# Fitting a minibinder to the antitoxin HicB

This site on antitoxin HicB from Actinomycetaceae poses a mixed chemical problem. Its strands offer aromatic rings and backbone groups that need hydrogen bonds, while a neighboring helix sets methionines among acidic residues. A binder must cover the oily surfaces without stranding polar groups away from water.

All structures and binding effects here are predictions from modelled interfaces, not measurements.

Target, possibly one domain of the protein: MRVMIDVKLNRSGKWWAAEVPVGDRTFYTQGRDLAEVKMMAEDVLKMCAEDETLPNPESMEVNLVLPRAFAADIAAYRSDQEAAQVAAEKSRKTQSTLVVRLRGEGVKVADIAAMLGITKGRVSQLAKA

Starting 63-residue binder: MEDGIFSLRRMMKVLSRSSPEEKEEKVKELAEMMRKHGMDEEHIKHLIESAKELLELARKKQQ

Predicted starting complex, target first:
Amino acid sequence: MRVMIDVKLNRSGKWWAAEVPVGDRTFYTQGRDLAEVKMMAEDVLKMCAEDETLPNPESMEVNLVLPRAFAADIAAYRSDQEAAQVAAEKSRKTQSTLVVRLRGEGVKVADIAAMLGITKGRVSQLAKA
Amino acid sequence: MEDGIFSLRRMMKVLSRSSPEEKEEKVKELAEMMRKHGMDEEHIKHLIESAKELLELARKKQQ
């Protein structure tokens, strides 16, 4: 089981500035990219563990907390992306179902392709299911 | 010219090896280097303070 340490990030020029909480103290470190800043924050935790004030340093994991504006925009993007993926999956299932049904009723491949706006090859592919 | 020159461990080593008379000059040199690499003044101040605090903690463990 790992304890998550929330490391708050801000931009400082081209750098990520990081706030690493250790008990009642806050230590600052930095990185040029997220991977580097995570490593630097982990090193702060290791240095503080040498003080024997941290419980189980190997059970701690750094969680990078993006500035609120970044986090909100990313969350909105991810929500939209998920909704699009769900809609696309539903459409593919509906498409497959329609092809099978229409072929079962004797509708020609060319007519199905025209009705659904897809290629004849795609109709044939879906019919093999 | 290594990108890792600004780590807290490196700053601590520089400061720990400095005499009291040299320490203020070394802090200015570290700050100037960080400034040349595009860090803002508040960030530089916080990094130096963190290095000093971590060095103080390490010295207490040696007693």

The binder's first helix meets target Asp43 and Met47, its loops flank target Trp15, and its third helix crosses target Phe27 through Gln30. Each design modifies the template, the best binder so far. Residues belong to the binder unless marked as the target's.

## Design 1: L47E, E53M, L54A

Problem: What follows from L47E, E53M and L54A in the third helix?

Solution: Computed binding holds level, and the template stays. Glu47 and Ala54 largely give up the leucines' packing, but new contacts, including Leu8 against target Phe27 and Val44, may compensate.

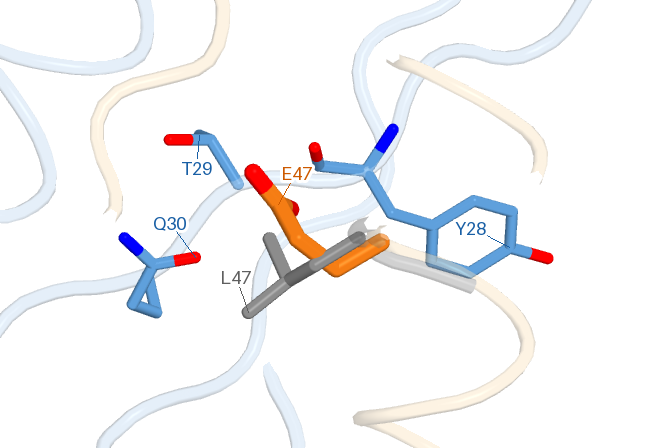
L47E beside target Tyr28, Thr29 and Gln30, with the old side chain gray, the new orange and target residues blue. These views use one predicted model apiece and draw its polar contacts as dashes; the text counts only contacts that most of the models share.

## Design 2: L8F

Problem: Does L8F, in the first helix, matter?

Solution: Computed binding is about the same. Leu8 touches target Met47, whereas Phe8 reaches target Thr29, Met40 and Val44. Contacts lost by Phe6 and Arg9 may offset that gain.

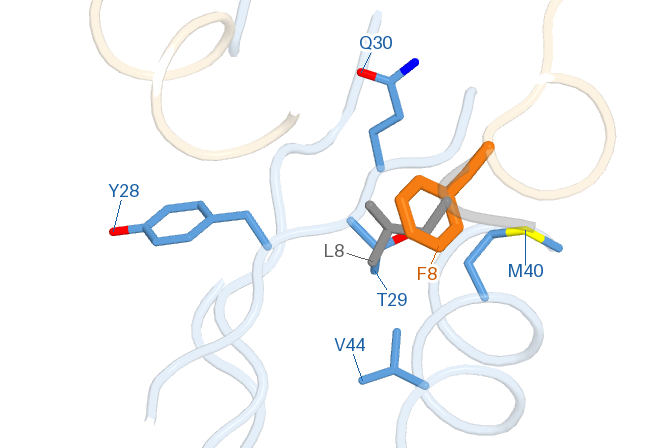
L8F near target Thr29, Met40 and Val44, with the old binder overlaid on the new pose.

## Design 3: F6H, L8F

Problem: What if the loop change F6H accompanies L8F?

Solution: This is again a comparable predicted binder. Phe8 finds the same patch, while the more polar His6 only grazes target Trp15 and Gln30, Phe6's partners.

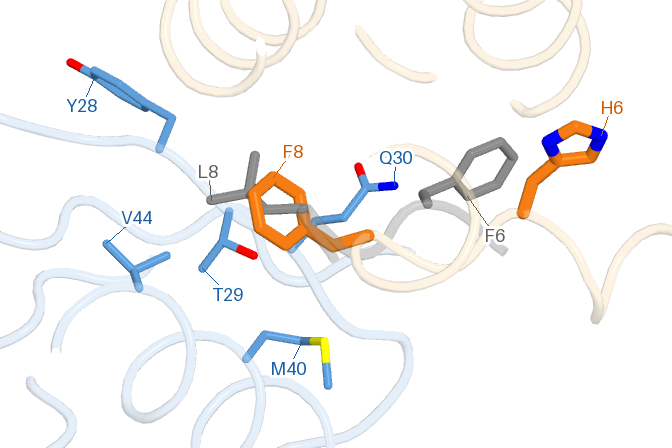
F6H and L8F near target Gln30 and Met40, with the old binder overlaid.

## Design 4: L54F

Problem: How does the third helix take L54F?

Solution: Computed binding goes up, making this the template. Phe54 keeps leucine's contacts with target Phe27 and Met47 and adds target Cys48 and Leu54. The larger ring probably fills this hydrophobic space more completely.

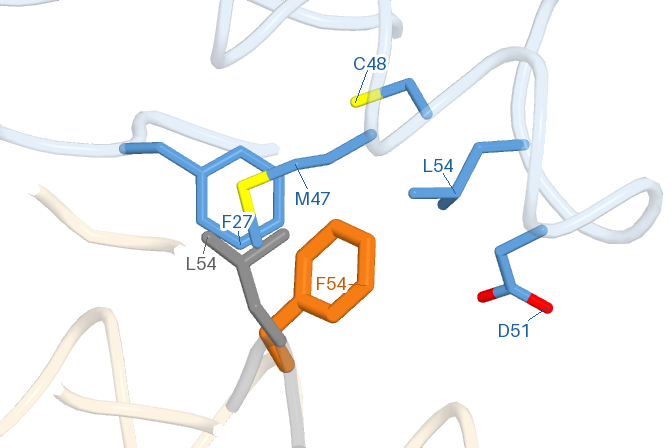
L54F among target Phe27, Met47, Cys48 and Leu54.

## Design 5: D3Y, M39L

Problem: What do the loop changes D3Y and M39L bring?

Solution: They make a poorer predicted binder. Tyr3 hardly reaches target Glu36, and Leu39, like methionine, rests against target Trp15 and Gln30. These contacts leave the decline unexplained.

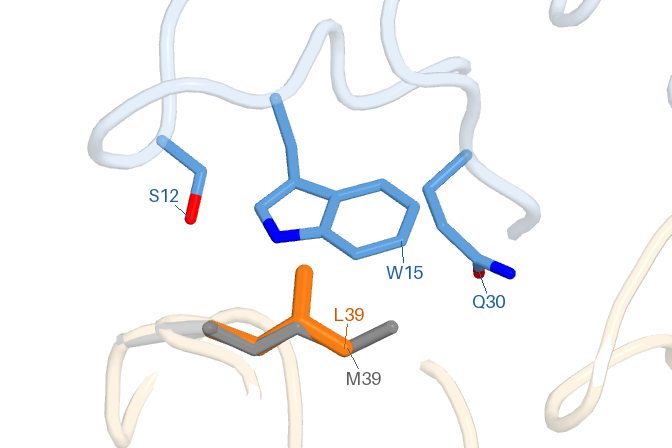
M39L beside target Ser12, Trp15 and Gln30.

## Design 6: D3Y, K61R

Problem: How does D3Y fare with K61R, near the C-terminus?

Solution: Computed binding goes down. Tyr3 now lies against target Met39 and Met40, but Arg61 trades lysine's salt bridge to target Glu52 for a hydrogen bond to target Glu50's backbone, possibly a costly exchange.

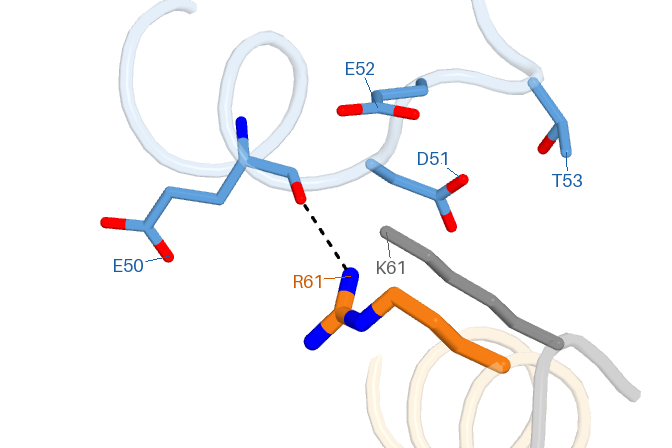
K61R near target Glu50, Glu52 and Thr53.

## Design 7: S7G, G38N

Problem: What happens when S7G adds one loop glycine and G38N removes another?

Solution: The result is a poorer predicted binder. Gly7 loses serine's packing against target Met40, while position 38 remains marginal to the interface. Altered loop flexibility may also contribute.

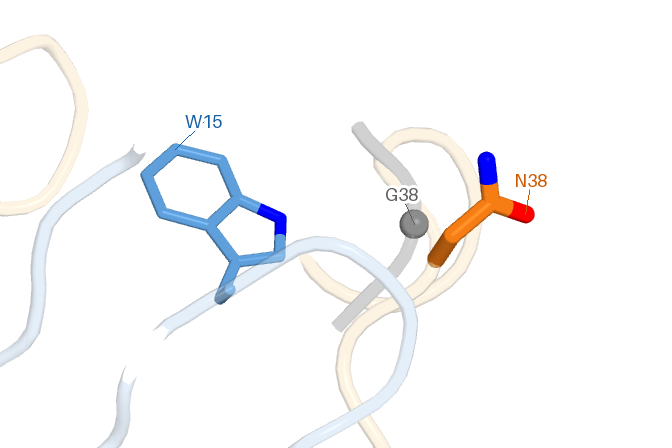
G38N near target Trp15.

## Design 8: G4N, M39L, H46Q

Problem: Where do G4N, M39L and H46Q lead?

Solution: They give a better predicted binder, and all three carry forward. Gly4's backbone bond to target Arg32 gives way to Asn4 hydrogen bonds with target Gln30 and Glu36, plausibly anchoring the loop. Leu39 still meets target Trp15, and Gln46 target Tyr28. No change is tested alone.

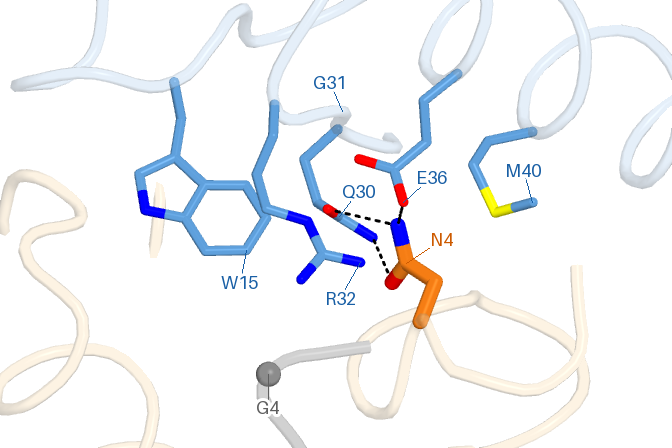
G4N near target Gln30, Arg32 and Glu36, with the old binder overlaid.

## Design 9: N4Q, F6I, M12V

Problem: How do N4Q, F6I and M12V affect the template?

Solution: Computed binding goes down sharply. Gln4 loses asparagine's hydrogen bonds, perhaps because its amide extends too far. Ile6 keeps the backbone bond to target Gln30 but loses the ring's packing there and on target Trp15. Val12 still touches target Met47.

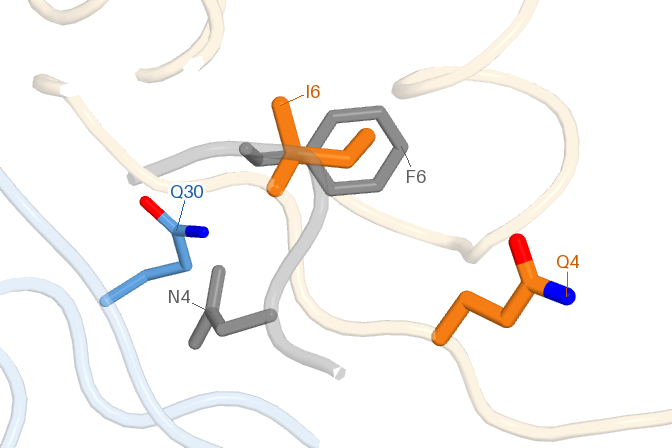
N4Q and F6I near target Gln30, with the old binder overlaid.

## Design 10: R9K, E53D

Problem: R9K and E53D both preserve charge, so what should we expect?

Solution: This is a poorer predicted binder. Lys9 lacks arginine's salt bridges to target Asp43 and Glu50, and Asp53 lacks glutamate's to target Arg25. Reach and geometry may matter beyond charge.

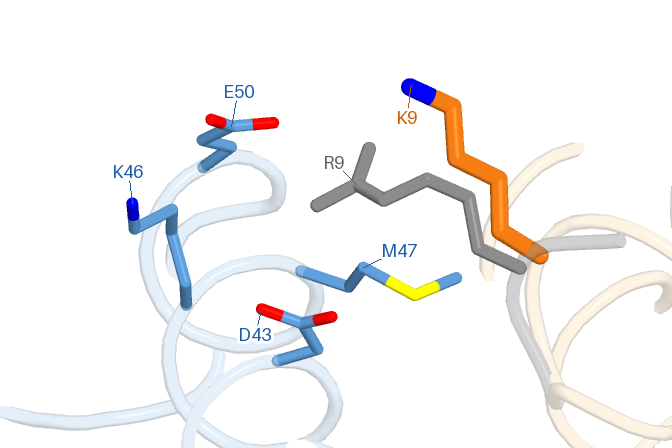
R9K beside target Asp43, Met47 and Glu50.

## Design 11: L47I, L57R

Problem: What comes of L47I and L57R in the third helix?

Solution: Computed binding goes up, and both enter the template. Ile47 retains leucine's strand contacts. Arg57 exchanges packing on target Arg25 and Leu54 for target Phe27 and Thr53, hydrogen bonding to the latter. This may outweigh repulsion from nearby target Arg25, though either change could be responsible.

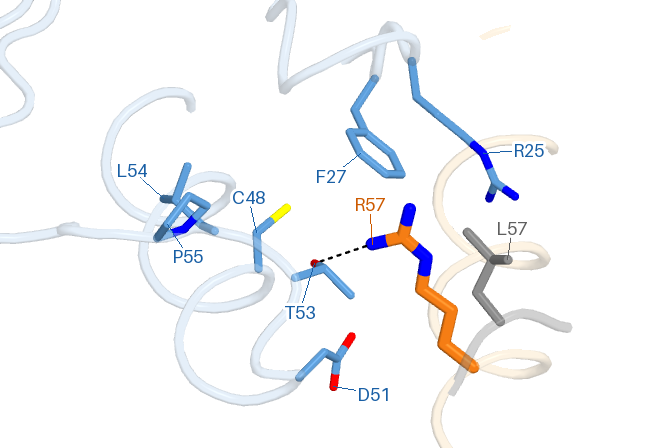
L57R among target Arg25, Phe27 and Thr53.

## Design 12: L39I, E53D

Problem: What does E53D do alongside L39I?

Solution: Computed binding stays level. Ile39 still contacts target Trp15, and this time Asp53 keeps the salt bridge to target Arg25, so the shorter acid can evidently reach in this template.

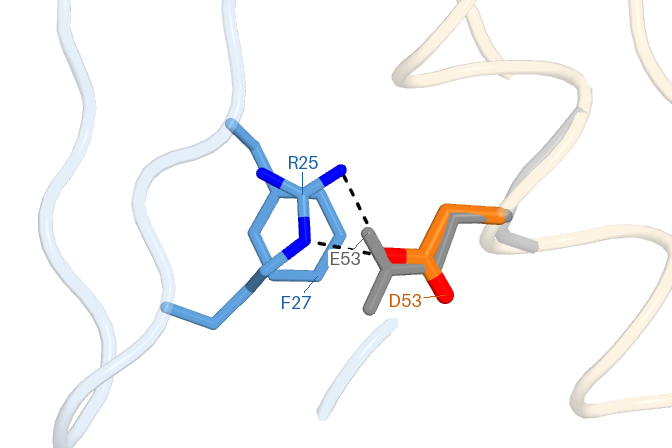
E53D beside target Arg25 and Phe27.

## Design 13: M12F, I47G, S50I

Problem: What results when M12F, I47G and S50I redistribute bulk?

Solution: A far poorer predicted binder emerges, with no reliable placement on the target. In the template, Ile47 covers the strand and Ser50 hydrogen bonds to target Tyr28's backbone. Glycine and isoleucine, respectively, presumably cannot fill those roles.

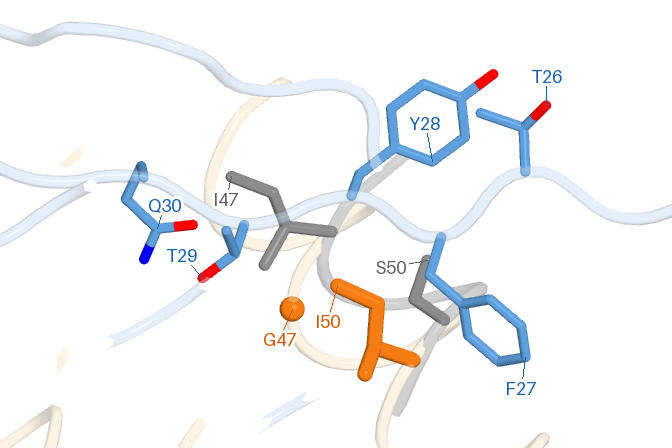
S50I and I47G along target Thr26 through Gln30.

## Design 14: Q46F

Problem: Does Q46F, facing a target ring, make a difference?

Solution: Computed binding is essentially unchanged. Glutamine and phenylalanine both lean on target Tyr28, and the ring finds no additional partner.

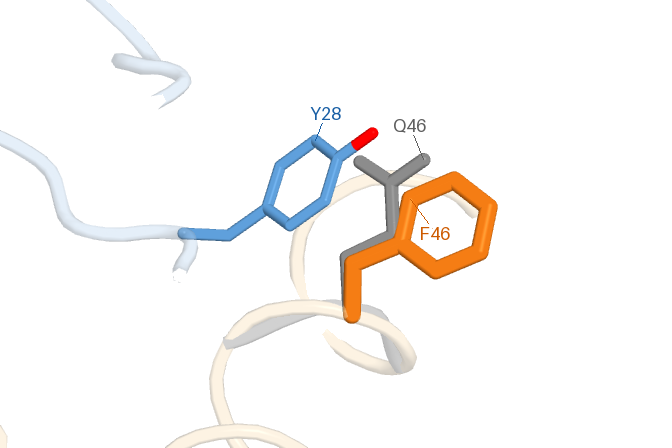
Q46F beside target Tyr28.

## Design 15: R9V, S50L

Problem: How do the hydrophobic changes R9V and S50L fare?

Solution: Computed binding goes down steeply, and the bound arrangement becomes uncertain. Valine cannot form Arg9's salt bridges, nor leucine Ser50's side-chain hydrogen bond. Either loss could be to blame.

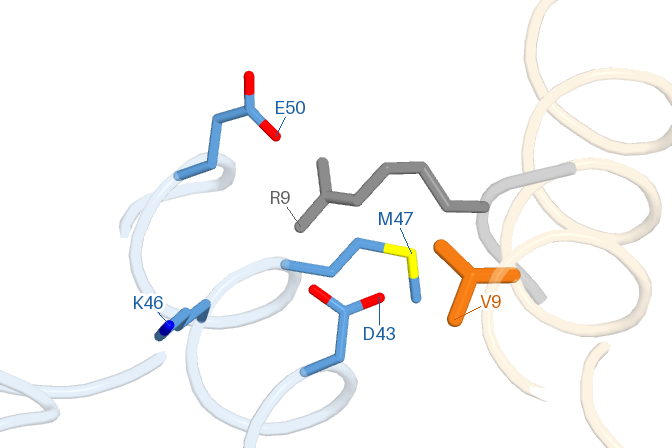
R9V near target Asp43, Met47 and Glu50.

## Design 16: D3W, L39S, H43S

Problem: What is the effect of D3W, L39S and H43S?

Solution: Together they yield a poorer predicted binder. Both serines make hydrogen bonds, which may not repay the lost packing of Leu39 on target Trp15 and His43 on target Ser12 and Ala17. Trp3 swaps a backbone bond to target Arg32 for contact with target Glu36.

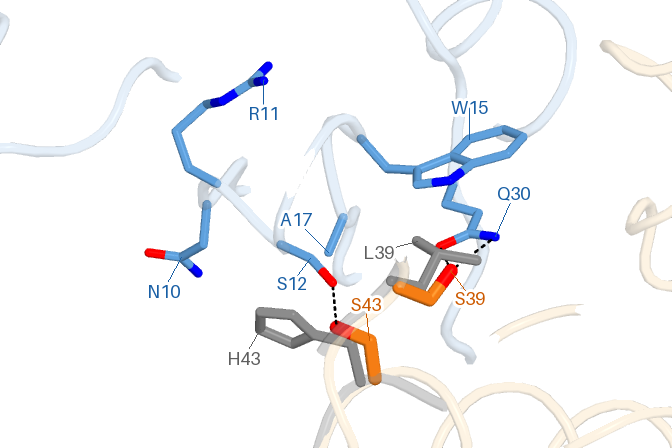
H43S and L39S near target Ser12, Trp15 and Ala17.

## Design 17: L39S, H43R, E53P

Problem: And if L39S comes with H43R and E53P?

Solution: The design is a much poorer predicted binder, and its contacts cannot be assigned. Proline may distort the third helix, serine offers target Trp15 little surface, and arginine may crowd His43's place.

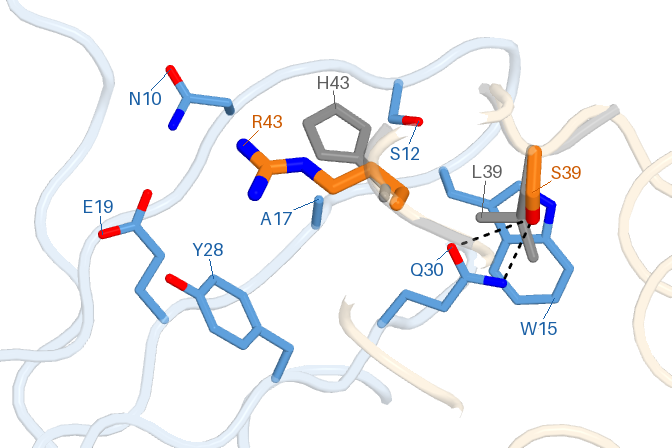
H43R and L39S near target Ser12, Trp15 and Gln30.

## Design 18: L39F

Problem: How does the loop respond to L39F alone?

Solution: Computed binding holds steady. Phe39 keeps target Trp15 and adds target Gln30, but neighboring Asp40 loses contacts with target Ser12 and Gly13, perhaps cancelling the gain.

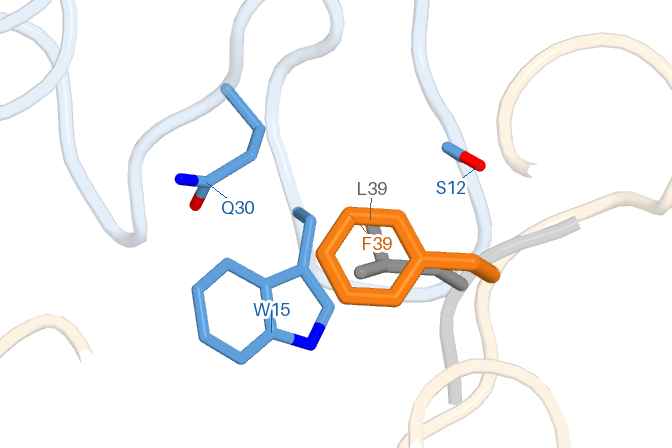
L39F beside target Ser12, Trp15 and Gln30.

## Design 19: D3T, Q46M

Problem: Do D3T and Q46M shift the balance?

Solution: This is a similar predicted binder, so the template stands. Met46 preserves contact with target Tyr28. Thr3 loses the backbone bond to target Arg32, while Arg57 gains a possibly compensating salt bridge to target Asp51.

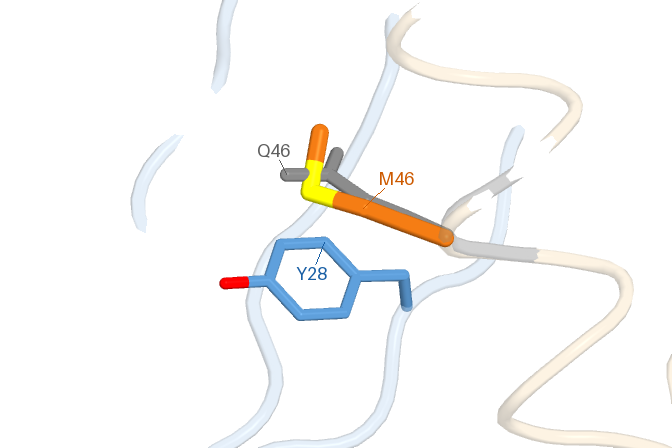
Q46M beside target Tyr28.

## What this target wants

Design 11 is best overall, a far better predicted binder than the start, with a confidently modelled interface. It carries G4N, M39L, H46Q, L47I, L54F and L57R.

Final sequence: MEDNIFSLRRMMKVLSRSSPEEKEEKVKELAEMMRKHGLDEEHIKQIIESAKEFLERARKKQQ

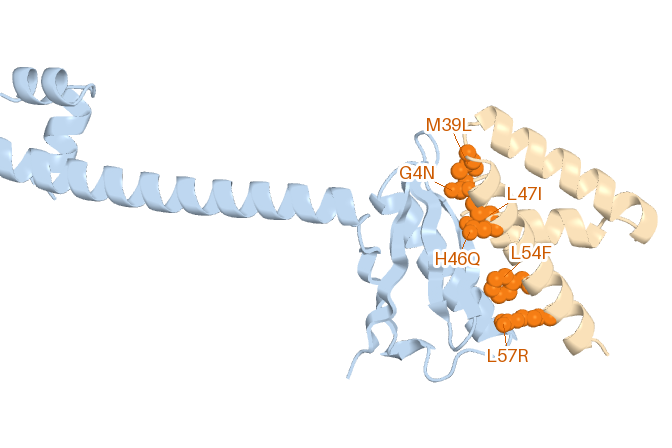
The final complex, with the target pale blue, the binder pale orange and changed side chains as orange spheres.

The predictions favor an aromatic ring at position 54, against target Phe27, Val44, Met47 and Cys48, the only gain traced to a single change. They also favor covering target Trp15 with Phe6 and a hydrophobic residue at 39, where leucine, isoleucine and phenylalanine perform alike. Position 46 is tolerant, and Ile47 with Arg57 is favored as a pair.

The favored polar contacts, inferred from combined changes, are Asn4 with target Gln30 and Glu36, Arg9 with target Asp43 and Glu50, His43 with target Ser12, and Lys61 with target Glu52. A small serine at 50 suits the target's strand backbone, and either acid at 53 can pair with target Arg25.

The predictions disfavor combinations that put bulk at 50, shorten Arg9, lengthen Asn4, strip the covering from target Trp15, or place glycine or proline in the third helix.